Side-chain swaps in an antibody Fv against an Actinomycetes transcriptional regulator

The target is a transcriptional regulator from Actinomycetes: MDTRFAQALHALVYISETPGTASSQALAESIGTNASHVRKLTALLKQSGLVESRQGKAGFALAKPKELITLAEVYNAVYPGKKMLHVHQDPNPECPIGQHIGAVLAAAFVGLGDQLAAVLQGQSLAGLISALYRSASSTPKGNQ

The starting Fv, numbered sequentially along each chain: VH: EVQLVQSGAEVKKPGASVKVSCKASGYNFTASKIHWVRQAPGQGLEWMGRIYPGDGVTNYAQKFQGRVTMTRDTSISTAYMELSRLRSDDTAVYYCARDPPRYWGQGTLVTVSS VL: QSVLTQPPSVSEAPRQRVTISCSGSSSNSGRYYIHWYQQLPGKAPKLLIYYNNRRAAGVSDRFSGSKSGTSASLAISGLQSEDEADYYCAAHDHRSETLVFGGGTKLTVL

Folding the sequences together gives this model.
């Protein structure tokens, strides 16, 4: 299962909200992955204009304010050239289902893909961060 | 290296349409917005609108609403701006630029004259 | 008409400091982000300062930006003859997702 989108969002939240240095190693420790994987994620985010590295200083910074980063931009950053939903290619043409399934699924996926894209476009990194702080401030106390 | 390479200069008559292309390279085309900005001779910069290539959604400056269409082809990393019902005061250099904008194309001169 | 007002021109002697103002009609300071561009004759604009005060890569630290309320400023210290150019502010309205340029300021280094 590909968790790249969630890991990218985690990285961006960490970069935005952590005082001090947001290095590849610090990100890897926070996300629970290795530094090599984080470097791949941050390279994708840099290629998309969402993060920048600082020459002469360690770590990453957001390339634009968190209010201006949509979840759709993050999704497209880490899945370049991918449609959100895919139709398999070259099904068996000797199968009645295989002959027709591509067209039927393509029609269904266009509608669903558009709805998903619209939902992601309507949400910002700032909104996600606000939700994080609300969750942290309302964490249930144990059996005190 | 981020590059935006635009189509060449065009001469048009009033009433015609023009479509300027902007081919992007060196970054993830679908994840960054493309702005279109024009500059009439001797005048300042004027924002026309922007497109998000990831989903094709546009936002146009009110002045150009109804005359401008911004599109993209993600298979060739190219954005397009089409301006219809051209007038002589549409003579300008047209730029594409990657958000916020930071990286600019070289500009495309569009001349509208009879 | 632009909602961003810049002086049409400013001038100052070499090695001195100049400030170019950019004033908006709205006082909602959390809504707008300001970018600054330098444009040499016949060239595309070059980003100097983005999101109020961030200096673009490769831009000299002689350039700085600030924003307070409805007003933003580009400061250029240690003026050089190569700084003669047109300078534009731009406001990104993140609520409406629009961008507006100021009218531009011609800087002359005397």
């Amino acid at each position: 299962m590909d968790t790249r989108f969630a890991q990218a969002l985690h990285a961006l939240v960490y970069i935005s909200e952590t005082p001090g240095t947001a290095s590849s190693q610090a990100l890897a420790e926070s996300i629970g992955t290795n530094a090599s994987h984080v470097r791949k994620l941050t390279a994708l985010l840099k290629q998309s204009g969402l993060v920048e590295s600082r020459q002469g200083k360690a770590g990453f910074a957001l390339a634009k304010p968190k209010e201006l980063i949509t979840l759709a931009e993050v999704y497209n950053a880490v899945y370049p050239g991918k449609k959100m939903l895919h139709v398999h290619q070259d099904p068996n043409p000797e199968c009645p289902i295989g002959q027709h399934i591509g067209a039927v699924l393509a029609a269904a996926f266009v509608g669903l893909g558009d709805q998903l894209a619209a939902v992601l476009q309507g949400q910002s990194l700032a909104g996600l961060i606000s939700a994080l702080y609300r969750s942290a401030s309302s964490t249930p106390k144990g059996n005190q | 290296e981020v590059q935006l390479v635009q189509s060449g200069a065009e001469v048009k008559k009033p009433g015609a349409s023009v479509k300027v292309s902007c081919k992007a390279s060196g970054y993830n085309f679908t994840a960054s917005k493309i702005h279109w900005v024009r500059q009439a001779p001797g005048q300042g910069l004027e924002w026309m609108g922007r497109i998000y290539p990831g989903d094709g959604v546009t936002n146009y400056a009110q002045k150009f609403q109804g005359r401008v269409t911004m599109t993209r082809d993600t298979s060739i990393s190219t954005a397009y701006m089409e301006l219809s019902r051209l007038r002589s005061d549409d003579t300008a250099v047209y730029y594409c630029a990657r958000d916020p904008p930071r990286y600019w194309g070289q500009g495309t001169l569009v001349t509208v004259s009879s | 008409q632009s909602v961003l007002t810049q002086p049409p021109s400013v001038s100052e002697a070499p090695r001195q400091r100049v400030t170019i103002s950019c004033s908006g009609s709205s006082s909602n300071s959390g809504r707008y982000y300001i970018h600054w561009y330098q444009q040499l004759p016949g060239k595309a604009p070059k980003l100097l300062i983005y999101y109020n005060n961030r200096r673009a890569a490769g831009v000299s630290d002689r350039f700085s930006g600030s924003k307070s309320g409805t007003s933003a400023s580009l400061a250029i210290s240690g003026l050089q003859s190569e700084d003669e150019a047109d300078y534009y502010c731009a406001a990104h309205d993140h609520r409406s997702e629009t961008l507006v340029f100021g009218g531009g300021t011609k800087l002359t280094v005397l």

Nothing here comes from experiment; the structures and binding effects are all computational predictions.

1. The first design makes the light-chain swaps Tyr50Lys and Tyr51Gln. Framework Tyr50 hydrogen-bonds to target Glu52, while Tyr51 in CDR-L2 rests against target Lys64, Pro65 and Leu68. Predicted binding is reduced. The variant cannot be placed reliably on the target, so there are no new contacts to read. Losing the broad ring at position 51 is a plausible cause, but the swaps are not separated. The starting Fv remains the running best.

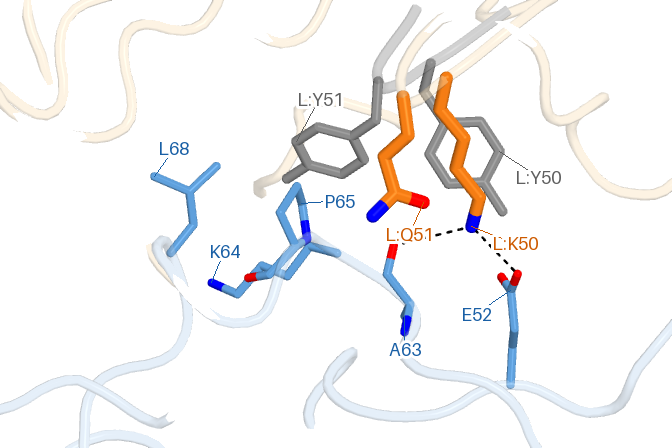
Light-chain Tyr50Lys and Tyr51Gln near target Glu52, Lys64, Pro65 and Leu68, with old side chains in gray, new ones in orange and target residues in blue. Dashes in these pictures mark polar contacts in a single prediction; some don't hold up in repeat predictions, and the text doesn't count them.

2. Heavy-chain Tyr52Phe removes a hydroxyl from CDR-H2. The tyrosine lies against target Glu73 and hydrogen-bonds to Asn76 and to the backbone of Ala72 and Glu73. Computed binding goes up, and this becomes the running best. Phenylalanine gives up those bonds and settles against Ala72, Glu73 and Asn76. This helix face probably suits a plain ring: burying a hydroxyl means stripping away its water, a cost that hydrogen bonds do not always repay.

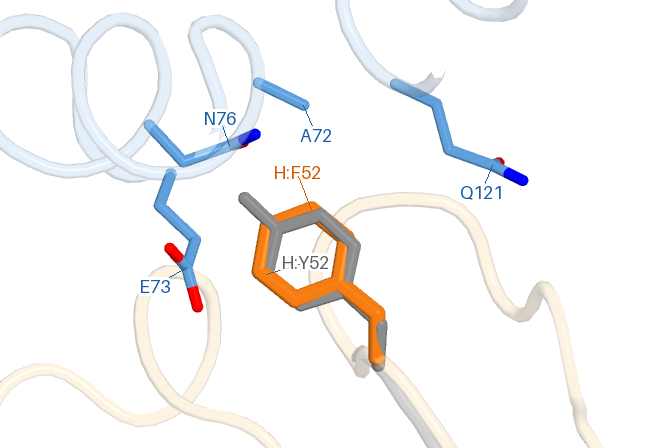
Heavy-chain Tyr52Phe beside target Ala72, Glu73, Asn76 and Gln121.

3. Light-chain Ser96Gly and Glu97Ser alter CDR-L3 residues that have no lasting contact with the target. Predicted affinity increases greatly, and both swaps are carried forward. Gly96 only grazes target Leu68, and Ser97 stays clear. Elsewhere, heavy-chain Thr30 meets target Asn76, heavy-chain Asp55 hydrogen-bonds to target Gln121, and heavy-chain Lys33 nears the like-charged target Lys64. Light-chain His92 and His94 come away from Leu68. The new side chains' own contacts do not explain the gain; a more flexible, less acidic loop may let the whole Fv reseat.

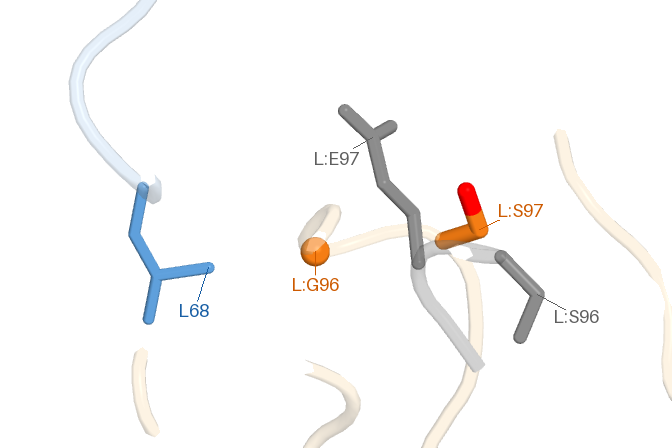
Light-chain Ser96Gly and Glu97Ser near target Leu68, with the two binders superimposed.

4. This design combines heavy-chain Phe52Val and Asp55Ser with light-chain Tyr51Trp and Arg54Asn. In CDR-H2, Phe52 covers target Ala72, Glu73, Asn76 and Gln121, and Asp55 bonds to Gln121. In CDR-L2, Tyr51 sits on the target's Pro65 patch, while Arg54 forms a salt bridge with target Glu52 and bonds to the backbone of Leu62 and Ala63. Computed binding goes down sharply. Val52 and Ser55 merely brush Gln121, and heavy-chain Lys33 loses a salt bridge to target Glu73. Trp51 keeps the packing and bonds to the Ala63 backbone, while Asn54 bonds to the target's own Arg54. Lost helix coverage and charge pairing likely outweigh these additions.

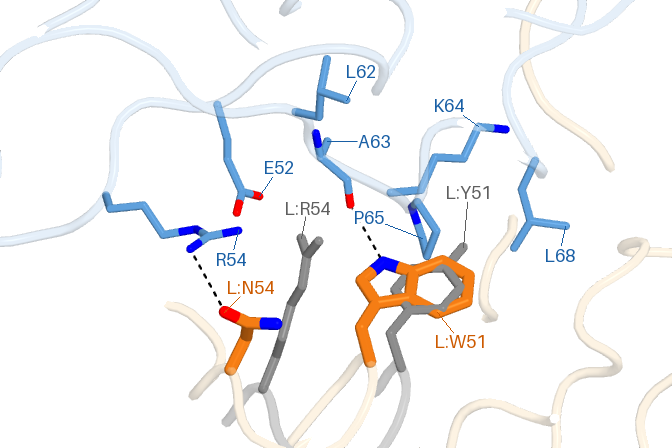
Light-chain Tyr51Trp and Arg54Asn with target Glu52, Arg54, Ala63, Lys64, Pro65 and Leu68.

5. Heavy-chain Phe52Asn replaces the ring lying over target Ala72, Glu73 and Asn76, and light-chain Arg54Gln replaces the partner of target Glu52. The pair is predicted to diminish binding greatly. Asn52 hardly reaches target Gln121, and Gln54 just skims target Arg54 and Leu62. Heavy-chain Thr30 and Ala31 also lose their packing around target Asn76. Neutral amides appear to be poor substitutes for a ring and a positive charge, though the share of each is unknown.

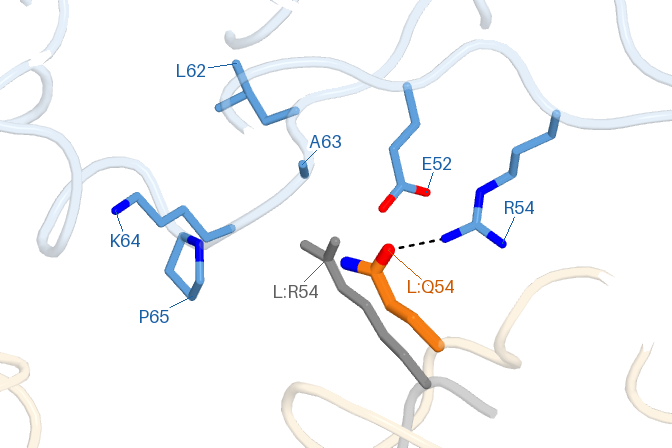
Light-chain Arg54Gln near target Glu52, Arg54, Leu62 and Ala63.

6. Heavy-chain Ala31Thr and Lys33Tyr come with light-chain Tyr50Phe and Asp93Pro. In CDR-H1, Ala31 touches target Ser48, Asn76 and Ala77, and Lys33 pairs with target Glu73 but sits close to Lys64. Light-chain Tyr50 now only brushes target Glu52 and Ala63, as Asp93 in CDR-L3 does Leu68. Predicted binding is improved, and all four swaps join the running best. The new Tyr33 lies against target Thr70, Glu73 and Gln121 and hydrogen-bonds to Thr70 and Gln121. Thr31 keeps Ser48, Phe50 has no stable contact, and Pro93 still grazes Leu68. Heavy-chain Thr30 gains hydrogen bonds to target Asn76, while heavy-chain Asn28 loses its bonds to target Gln47, Ser48 and Asn76. Trading charge repulsion for a well-seated ring is a likely reason, but no design isolates it.

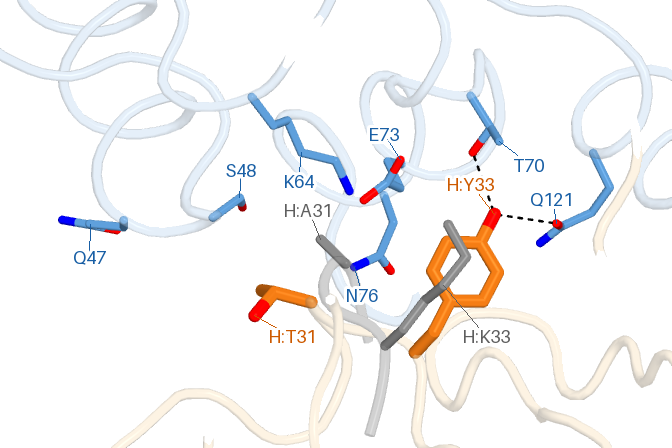
Heavy-chain Lys33Tyr and Ala31Thr among target Ser48, Lys64, Thr70, Glu73, Asn76 and Gln121.

7. The heavy chain takes Thr30Asp, Thr31Ile, Tyr33Ser and Gly54Gln. Thr30 bonds to target Asn76, Thr31 touches target Ser48, Tyr33 spans target Thr70, Glu73 and Gln121, and Gly54 in CDR-H2 lies at the edge of Asn76. Predicted affinity decreases steeply. No dependable complex emerges. Serine presumably cannot cover what the tyrosine does, and the other swaps may disturb the fit around Asn76.

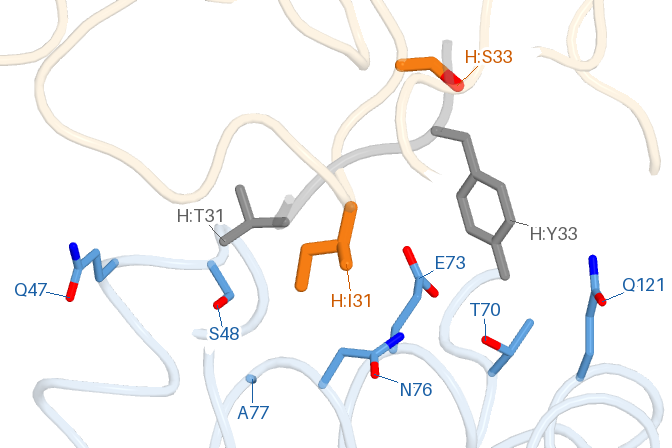
Heavy-chain Thr31Ile and Tyr33Ser with target Ser48, Thr70, Glu73, Asn76 and Gln121.

8. Heavy-chain Arg50Asn and Val57Ile are both in CDR-H2, where Arg50 makes glancing contact with target Gln121 and Val57 rests on Ala117 and Gln121. Predicted binding is much reduced. Ile57 keeps the valine's partners, and heavy-chain Thr31 picks up target Asn76. However, heavy-chain Thr30 loses its hydrogen bonds to Asn76, and heavy-chain Tyr33 its bond to target Thr70. The damage seems to be indirect, passed on to neighboring CDR-H1.

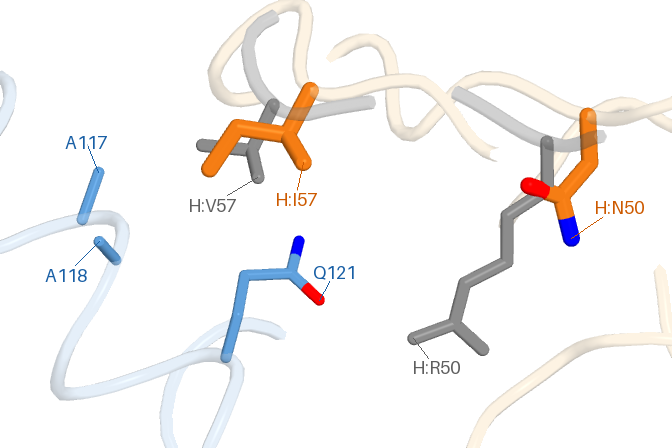
Heavy-chain Arg50Asn and Val57Ile beside target Ala117, Ala118 and Gln121.

9. Heavy-chain Arg50Asp, alone, reverses the charge of that same residue on the fringe of target Gln121. Computed binding goes far down, and the modelled placement is too uncertain to interpret. So faint a contact does not account for the loss. Together with design 8, this suggests that the arginine supports the surrounding loops or the local charge balance.

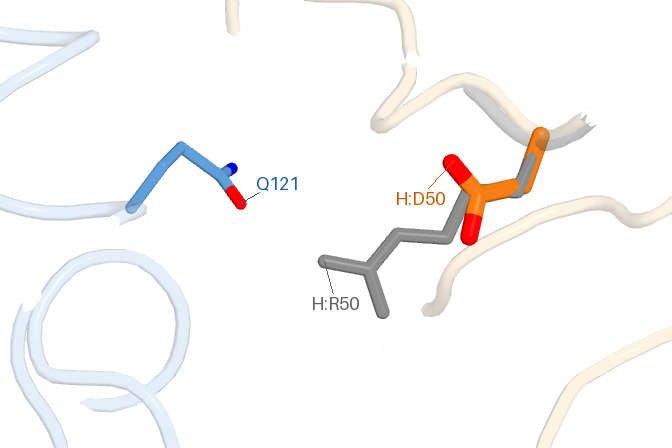
Heavy-chain Arg50Asp near target Gln121, with the two binders superimposed.

10. Light-chain Tyr51Pro changes the CDR-L2 ring that covers target Lys64, Pro65 and Leu68. The swap is predicted to diminish binding. Proline reaches only Pro65. Light-chain Arg54 also loses its bond to the target Ala63 backbone, and heavy-chain Val57 leaves target Ala117. This patch probably needs a broad side chain, and proline's restricted backbone may distort the loop as well.

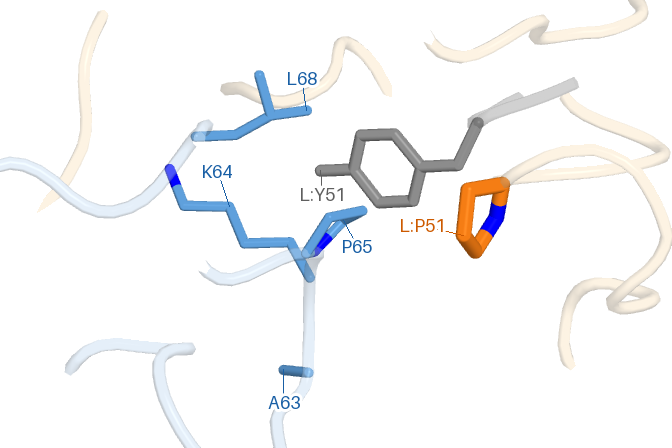
Light-chain Tyr51Pro with target Ala63, Lys64, Pro65 and Leu68.

11. The swaps here are heavy-chain Thr31Asn, Phe52His, Val57Ile and Asp99Glu. Thr31 touches target Ser48, Phe52 the helix around target Glu73, and Val57 target Ala117 and Gln121. Asp99 in CDR-H3 forms a salt bridge with target Lys64 while lying near the like-charged Glu73. A large decrease in predicted affinity follows. With no trustworthy structure, the cause stays open, but a more polar ring and a longer acid could each upset a close fit.

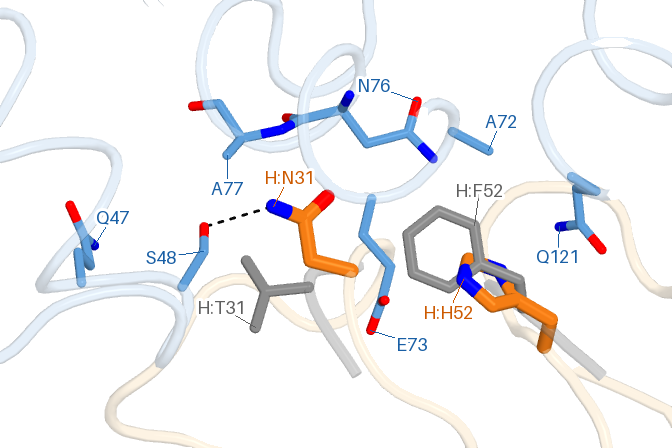
Heavy-chain Thr31Asn and Phe52His near target Ser48, Ala72, Glu73 and Asn76.

12. Heavy-chain Asp55Glu lengthens a CDR-H2 side chain that touches target Ala117 and hydrogen-bonds to Gln121. Computed binding goes down. Glutamate keeps Ala117 and reaches target Met84, but no longer bonds to Gln121, which pairs with heavy-chain Asn59 instead. Since the charge is the same, length is the likely issue: aspartate seems to put its carboxylate at the distance Gln121 needs.

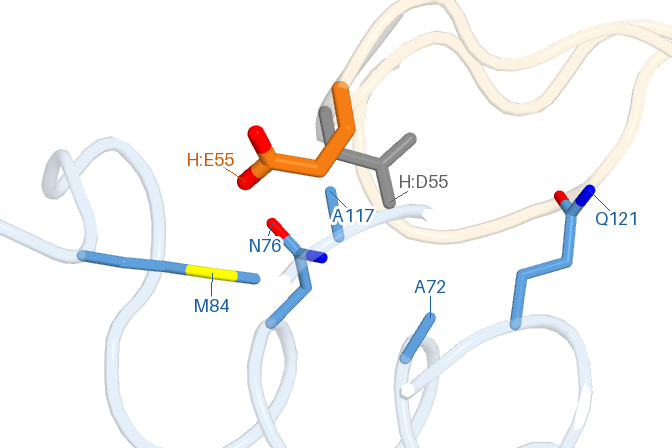
Heavy-chain Asp55Glu beside target Met84, Ala117 and Gln121.

13. Heavy-chain Thr31Ala and Phe52Tyr and light-chain Ser97Glu restore starting residues, alongside light-chain His92Thr. Thr31 touches target Ser48, and Phe52 covers target Ala72, Glu73 and Asn76. In CDR-L3, His92 is back on target Leu68, and Ser97 has no regular partner. Predicted binding is strongly reduced. Ala31 shifts to Asn76, Tyr52 regains its hydrogen bonds, Thr92 scarcely meets Leu68, and Glu97 stays clear. Heavy-chain Asn28 returns to target Gln47 and Ser48, while heavy-chain Thr30 and Tyr33 lose their bonds to target Asn76 and Thr70, respectively. The heavy chain appears to slip toward its starting arrangement, whose hydrogen bonds may be worth less than those given up.

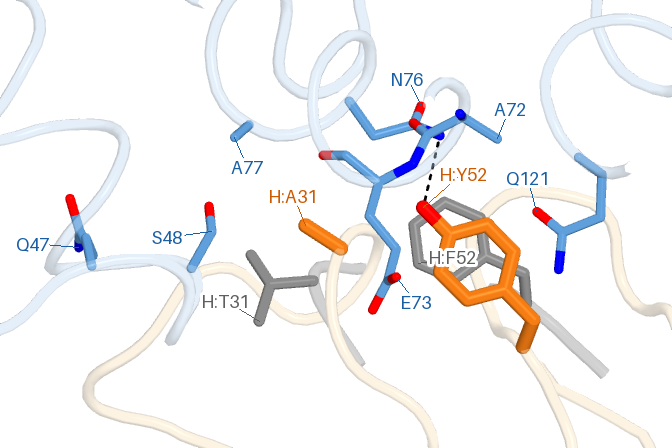
Heavy-chain Phe52Tyr and Thr31Ala with target Gln47, Ser48, Ala72, Glu73 and Asn76.

14. Heavy-chain Thr30Lys, Tyr33Lys and Phe52Leu are combined with light-chain Tyr33Lys. The old heavy-chain residues engage target Thr70, Ala72, Glu73, Asn76 and Gln121. Light-chain Tyr33 in CDR-L1 lies on target Pro65, Glu67 and Leu68 and hydrogen-bonds to Glu67. The set is predicted to diminish binding severely, and it yields no convincing docked arrangement. Flexible lysines probably cannot replace ring packing, even with acidic residues nearby, and target Lys64 may repel them.

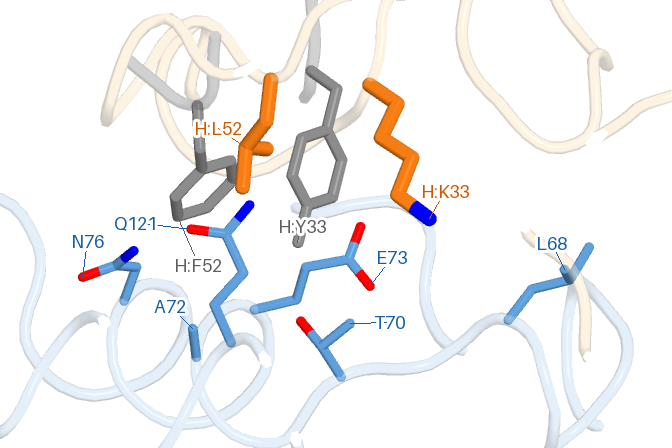
Heavy-chain Tyr33Lys and Phe52Leu near target Thr70, Ala72, Glu73, Asn76 and Gln121.

15. Heavy-chain Phe52Leu is paired with light-chain His94Arg. Phe52 covers target Ala72, Glu73 and Asn76, and His94 in CDR-L3 leans on target Glu67. Predicted affinity decreases. Arg94 adds a salt bridge to Glu67, but Leu52 holds only Ala72 and Glu73, and heavy-chain Thr30 loses its bonds to Asn76. Letting go of Asn76 may cost more than the new charge pair returns, although neither swap is tested alone.

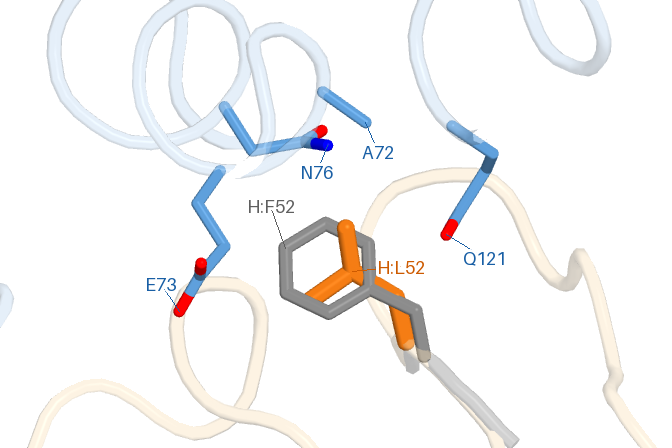
Heavy-chain Phe52Leu beside target Ala72, Glu73, Asn76 and Gln121.

The overall best is design 6, with a confidently modelled interface and predicted binding greatly improved over the start. It carries heavy-chain Ala31Thr, Lys33Tyr and Tyr52Phe, and light-chain Tyr50Phe, Asp93Pro, Ser96Gly and Glu97Ser.

Its sequence: VH: EVQLVQSGAEVKKPGASVKVSCKASGYNFTTSYIHWVRQAPGQGLEWMGRIFPGDGVTNYAQKFQGRVTMTRDTSISTAYMELSRLRSDDTAVYYCARDPPRYWGQGTLVTVSS VL: QSVLTQPPSVSEAPRQRVTISCSGSSSNSGRYYIHWYQQLPGKAPKLLIFYNNRRAAGVSDRFSGSKSGTSASLAISGLQSEDEADYYCAAHPHRGSTLVFGGGTKLTVL

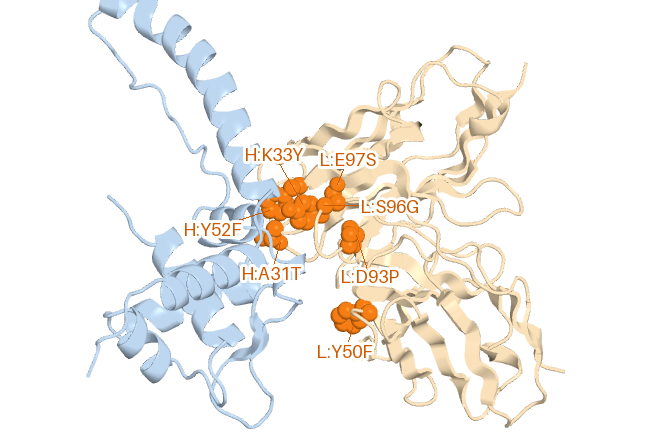
The whole final complex, with the target in pale blue, the binder in pale orange and side chains that differ from the start as orange spheres.

Against this target, the predictions favor aromatic rings on two patches. On the surface formed by target Thr70, Ala72, Glu73, Asn76 and Gln121, they favor phenylalanine at heavy-chain 52 and, with less direct evidence, tyrosine at heavy-chain 33. Over the target stretch from Lys64 to Leu68, they favor keeping light-chain Tyr51 and probably light-chain Tyr33.

Around the rings, the preferred design has short polar side chains, with heavy-chain Thr30 bonding to target Asn76 and heavy-chain Asp55 to target Gln121. Salt bridges join heavy-chain Asp99 to target Lys64 and light-chain Arg54 to target Glu52. Residues with little contact matter too: the predictions favor arginine at heavy-chain 50, and glycine and serine together at light-chain 96 and 97.

The swaps they most clearly disfavor are an acid at heavy-chain 50, a longer acid at heavy-chain 55 and proline at light-chain 51. Every design that makes heavy-chain Phe52 smaller or more polar, or puts lysine in place of interface tyrosines, also has lower predicted binding, though always in company with other swaps.